The target is an RNI-like protein from Pseudocohnilembus persalinus, or possibly one domain of it. The binding site spans helices, strands and their connecting loops, and the binder is a nanobody.

Target sequence: MSDESSMYISNGIKELKNLINLNLKLSSNQISDQGAKYISEGIKKLKNLTNLNLDLSVNRISDQGAEYISEGIKESKNLTDLNLNFKYCKISEQFAKHISDITQGWEIFNNQVMSQ

Starting nanobody: EVQLVESGGGLVQPGGSLRLSCAASGRTSSIKAMAWFRQAPGQEREFVAGIIFLGDRTLYADSVRGRFTNSRDNSKNTLYLQMNSLRAEDTAVYYCAAKVSSSGQLVDEAEAYDYWGQGTLVTVSS

Numbering runs sequentially along each chain, not by an antibody scheme. The nanobody's CDR2 lies against target residues from I73 to L82 and around T103, while CDR1 reaches D81 and CDR3 approaches N48 and N51. All structures and changes in binding are computed predictions, unconfirmed by measurement. Each design is compared with the working design, the best so far, which is initially the starting nanobody.

## Design 1: F53P+K99R

The binder's F53, in CDR2, grazes target Q104 and W106, and its K99, in CDR3, rests on T80. With both replaced, the binder is predicted to underperform the working design, which stays.

No reliable pose emerges. Proline may distort CDR2, or arginine may fit poorly beside T80, but the effects cannot be separated.

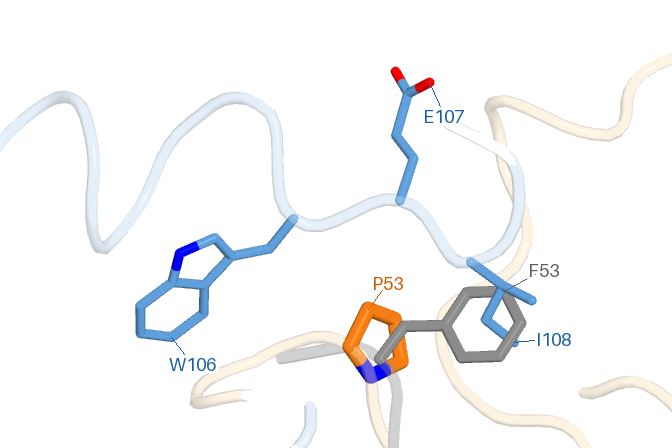
F53P beside target W106, E107 and I108, with the old side chain gray, the new one orange and target residues blue. Each close-up shows one of several predicted models, with close polar atoms joined by dashes; some don't hold up in repeat predictions, and the text doesn't count them.

## Design 2: K32L+R57Q

In CDR1, K32 forms a salt bridge with target D81 and touches W106. In CDR2, R57 hydrogen-bonds to the target backbone at I73 and S76 and lies against K74 and K77. The computed verdict on this pair is detrimental, and it is dropped.

The complex cannot be modelled confidently. Leucine cannot pair with a carboxylate and glutamine lacks arginine's reach, so either could remove a polar anchor.

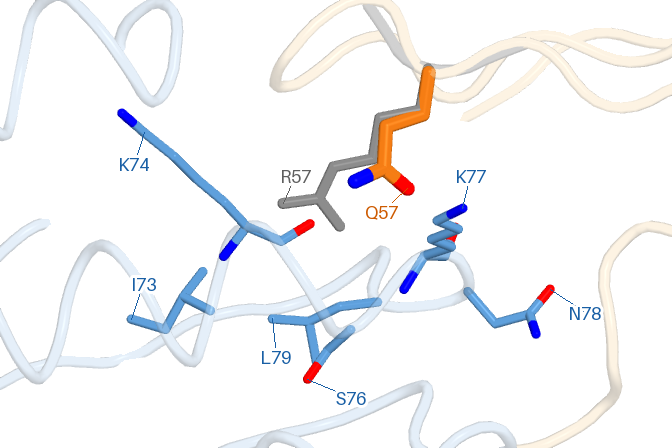
R57Q, laid onto the earlier pose, near target I73, K74, S76 and K77.

## Design 3: R57W+S102K

R57 holds the target backbone as before, while CDR3's S102 hydrogen-bonds to D81 and, through its backbone, to N51. As long as both replacements are included, the binder is expected to trail the working design, which is kept.

Again the pose is uncertain. Tryptophan cannot reproduce arginine's fan of hydrogen bonds, and lysine may be too long for serine's place, despite the acidic neighbor.

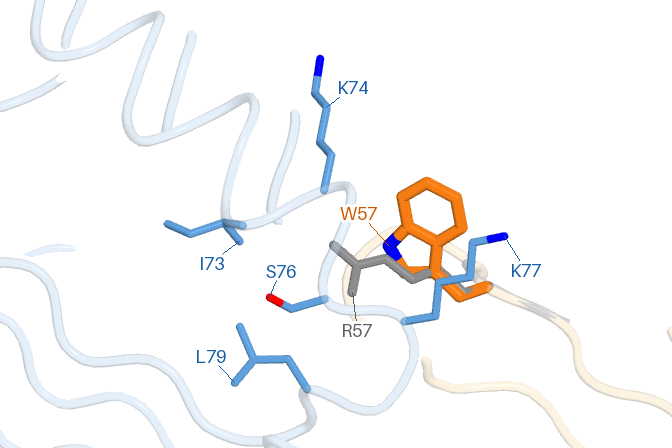
R57W, laid onto the earlier pose, near target I73, K74, S76 and K77.

## Design 4: G55F

The binder's G55, in CDR2, only brushes target I102 and Q104. With phenylalanine here, the binder is predicted to outperform the working design by a wide margin, and takes its place.

The ring settles against I73, K74, I102 and T103 on the target's helices. It probably buries two isoleucines and the aliphatic stem of a lysine that glycine cannot cover. Binder R57 trades its backbone bond at S76 for one at K74, while L54 loses contact with target W106, and L106 with target N48.

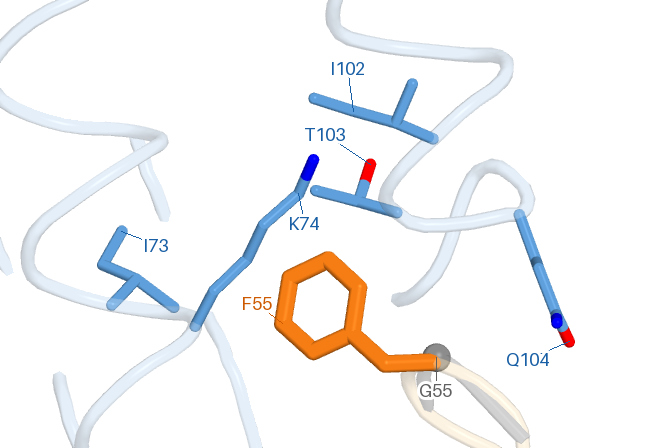
G55F among target I73, K74, I102, T103 and Q104.

## Design 5: F55S+L106P

F55 covers that helical patch, and CDR3's L106 leans on target N78. The predicted verdict is strongly detrimental, so both residues stay.

No dependable pose is found. Serine is small and polar, a likely mismatch for the isoleucines, although proline may also disturb CDR3.

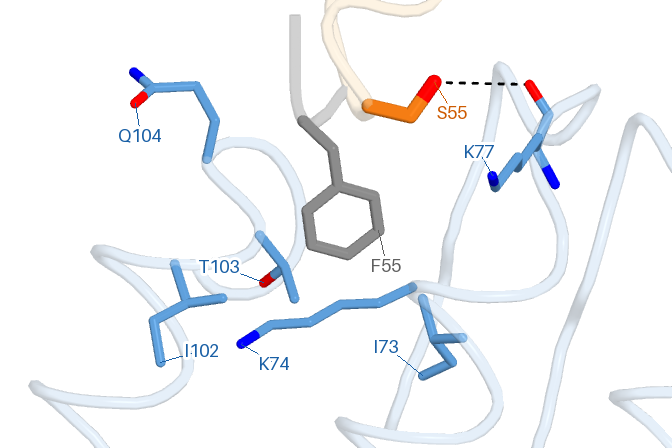
F55S near target I73, K74, I102 and T103.

## Design 6: F55P+G104S

F55 sits on the same patch, while CDR3's G104 skims target I20, T50 and N51. With both replacements present, the binder is expected to fall far behind the working design, and the pair is discarded.

The binder's placement is unresolved. Proline is nonpolar but probably too short to stand in for the aromatic ring, and serine may add crowding at position 104.

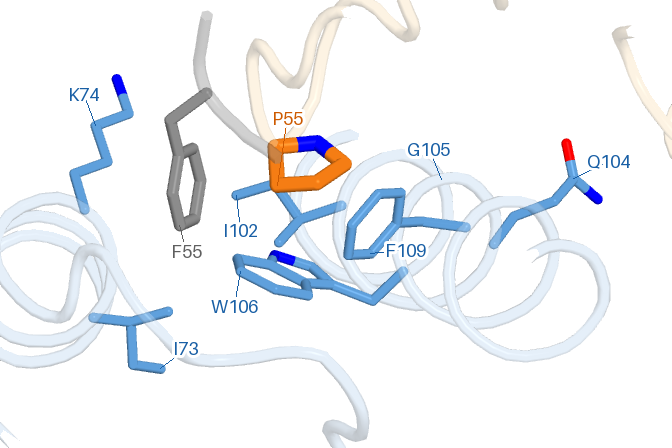
F55P near target I73, K74, I102 and W106.

## Design 7: K99L+S103L

In CDR3, K99 touches target T80, and S103 lightly meets T50 and N51. The doubly replaced binder is predicted to underperform the working design, which remains.

Neither leucine makes lasting contact with the target, so the added hydrophobic surface probably goes unused. Binder S102 gains hydrogen bonds to N51 and T80, and L54 regains target W106, so the contacts alone do not fully explain the decline.

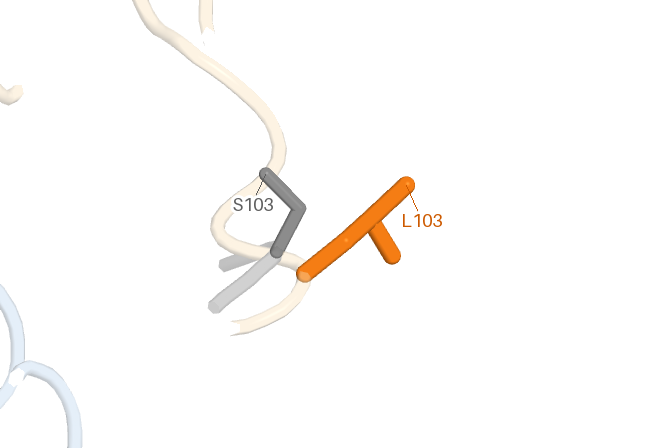
S103L, with no target residue close enough to be drawn.

## Design 8: R57Q+G104L

R57 now bonds to the backbone of target K74 and lies along K77, while G104 remains close to I20, T50 and N51. The modelled effect is severely detrimental, and neither replacement is kept.

No trustworthy pose results. Glutamine may miss the backbone bond, and leucine may not fit where glycine does. Neither position has been varied alone.

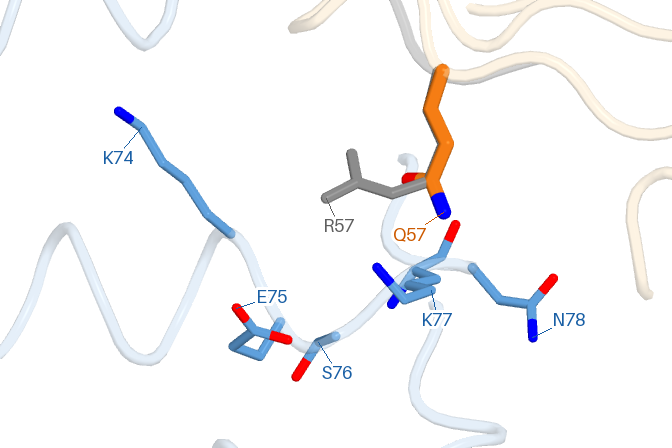
R57Q, laid onto the earlier pose, near target K74, S76 and K77.

## Design 9: T58H+L106F

CDR2's T58 has no persistent target contact, and L106 touches only N78. As long as this pair is included, the binder is expected to outbind the working design, so both are carried forward.

F106 spreads across target I20, N48, T50 and N78, and binder L54 recovers its contact with target W106. H58 stays clear of the target. The broad ring is therefore the likelier contributor, though this design does not isolate it.

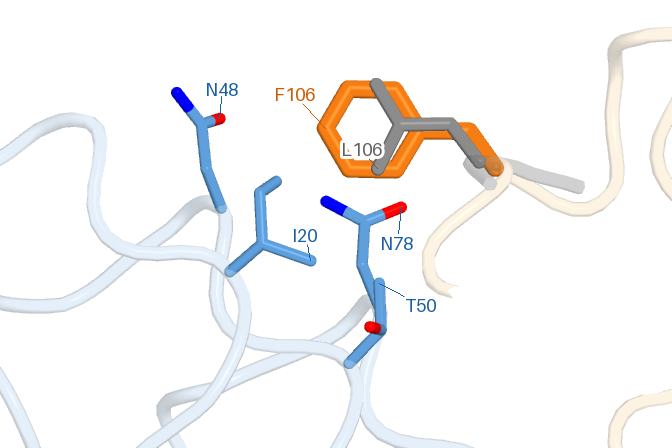
L106F against target I20, N48, T50 and N78.

## Design 10: F53K+D56G

Within CDR2, F53 grazes target Q104 and W106, and D56 just reaches Q104. This binder is predicted to outperform the working design and succeeds it.

The pose shifts. K53 lies against target W106, and their backbones share a hydrogen bond, while G56 only skirts G105, W106, F109 and N110. Binder I31 and I51 also meet W106, and L54 leaves it for D81. F55 loses T103, but R57 escapes a close like-charge encounter with K77. The gain may come from this reseating around the tryptophan, and neither replacement can be credited alone.

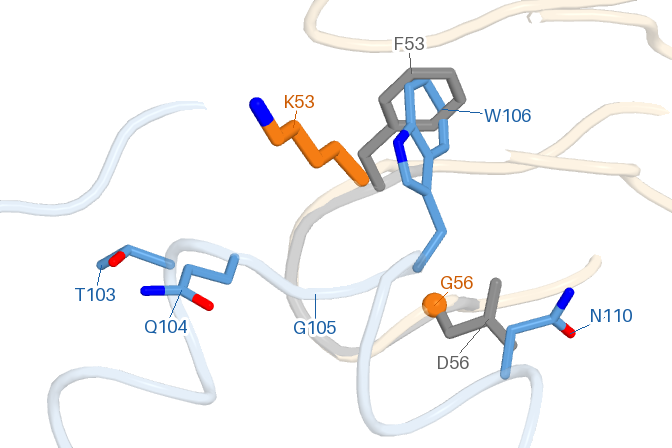
F53K+D56G near target Q104, G105 and W106, with the old binder laid onto the new pose.

## Design 11: F55G

F55 now covers target I73, K74 and I102. The computed verdict on restoring glycine is strongly detrimental, and phenylalanine is retained.

G55 scarcely reaches I102 and I108, and the pose moves. Binder K53 loses its backbone bond to W106, and L54 loses T80 and D81. The ring thus appears both to bury the patch and to hold the rest of CDR2 in position.

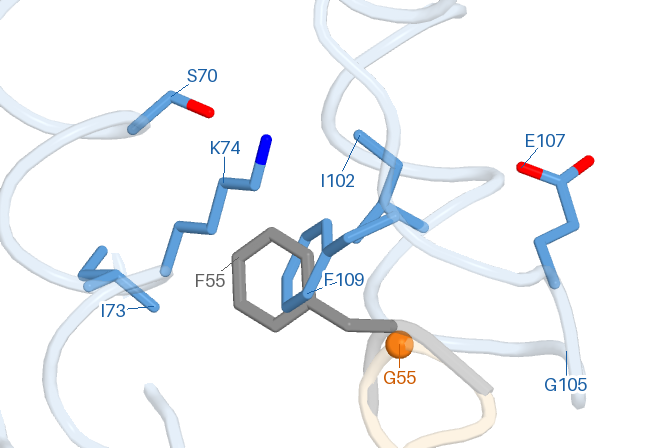
F55G near target I73, K74 and I102.

## Design 12: G56N

G56 lies at the edge of target G105, W106, F109 and N110. With asparagine there, the binder is expected to track the working design closely, and glycine stays.

N56 rests on W106, and binder K53 gains a salt bridge with E107, while L54 loses D81. These changes may cancel, or an exposed salt bridge may simply add little. Glycine does not seem essential here.

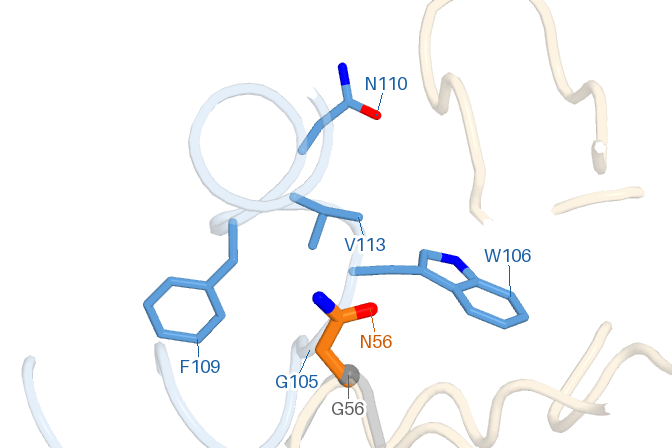
G56N beside target G105, W106, F109 and N110.

## Design 13: F106I

The binder's F106 spans target I20, N48, T50 and N78. With isoleucine instead, the binder is predicted to underperform the working design, so F106 remains.

I106 reaches only N78, as leucine did. Binder L54 also loses T80 and D81, and framework N74 loses E107. This single replacement suggests that hydrophobicity is not enough, and that the patch needs the breadth of a ring.

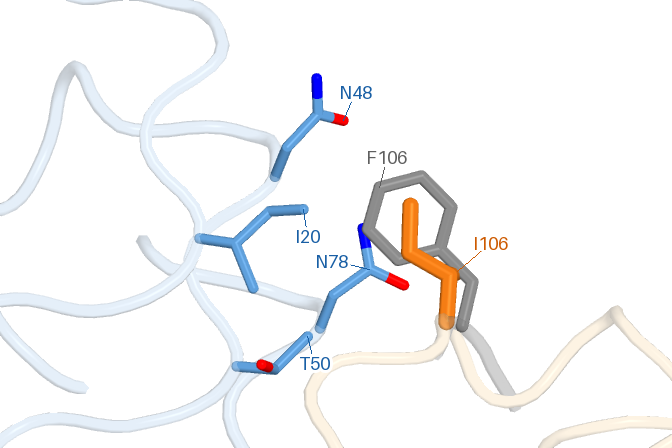
F106I near target I20, N48, T50 and N78.

## Design 14: S103L+F106Y

S103 lightly meets target T50 and N51, near the patch under F106. The predicted verdict is inconsequential, and the working design is unchanged.

Y106 keeps N48, T50 and N78 and hydrogen-bonds to the backbone of N48, but gives up I20. L103 only brushes N51, and binder K99 loses T80. Tyrosine appears to preserve most of the aromatic fit, although opposing effects of the two replacements cannot be excluded.

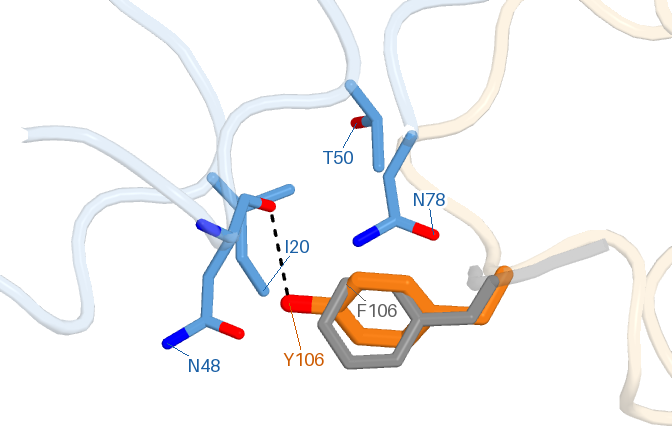
F106Y near target I20, N48, T50 and N78.

## Design 15: I52T+L54Y

In CDR2, I52 rests on target N78 and T80, while L54 touches L79, T80, D81, L82 and T103. As long as both replacements are included, the binder is expected to lag far behind the working design, and neither is adopted.

T52 keeps only T80, whereas Y54 meets the same residues as leucine. Binder I31 and V107 gain backbone hydrogen bonds to W106 and N78 respectively, and N74 loses E107. These changes do not explain so large a drop, though threonine may bury too little or tyrosine may be cramped.

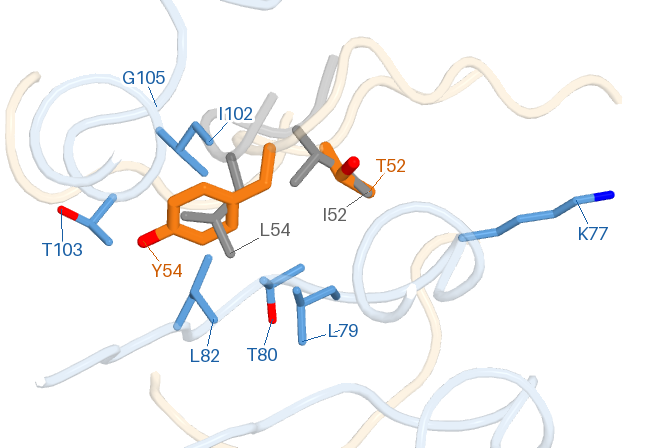
I52T+L54Y near target L79, T80, L82 and T103.

## What the target asks of a binder

The best design overall is design 10, carrying F53K+G55F+D56G+T58H+L106F. It is predicted to bind far better than the starting nanobody, with moderate confidence in the modelled interface.

Final nanobody: EVQLVESGGGLVQPGGSLRLSCAASGRTSSIKAMAWFRQAPGQEREFVAGIIKLFGRHLYADSVRGRFTNSRDNSKNTLYLQMNSLRAEDTAVYYCAAKVSSSGQFVDEAEAYDYWGQGTLVTVSS

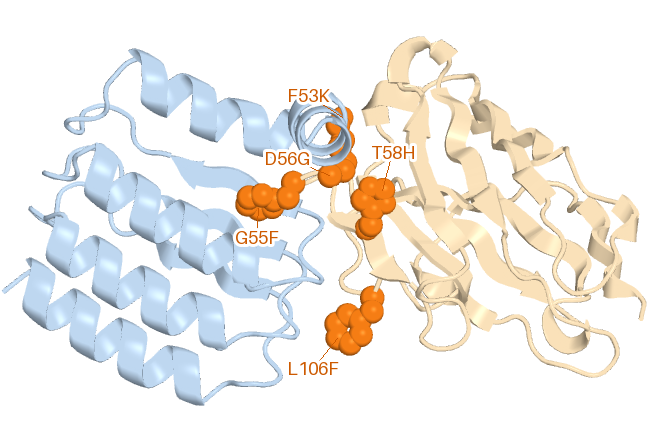
The final complex, with the target pale blue, the binder pale orange and side chains that differ from the start as orange spheres.

The predictions most clearly favor two aromatic side chains on the binder: phenylalanine at 55, over target I73, K74 and I102, and phenylalanine or probably tyrosine at 106, over N48, T50 and N78. They also favor a pose in which binder I31, M34, I51, K53, R72 and N74 gather around target W106. Position 56 accepts glycine or asparagine.

On weaker evidence, drawn from paired replacements, they favor keeping the binder's aliphatic I52 and L54 along target N78 to L82, K32 and S102 as polar partners for D81, R57 for the backbone near K74, K99 beside T80, and glycine at 104.

The predictions argue against small residues at 55 and isoleucine at 106, and every design that introduces proline fares worse. An extra hydrogen bond or salt bridge brings no dependable predicted gain if the nonpolar fit is not maintained.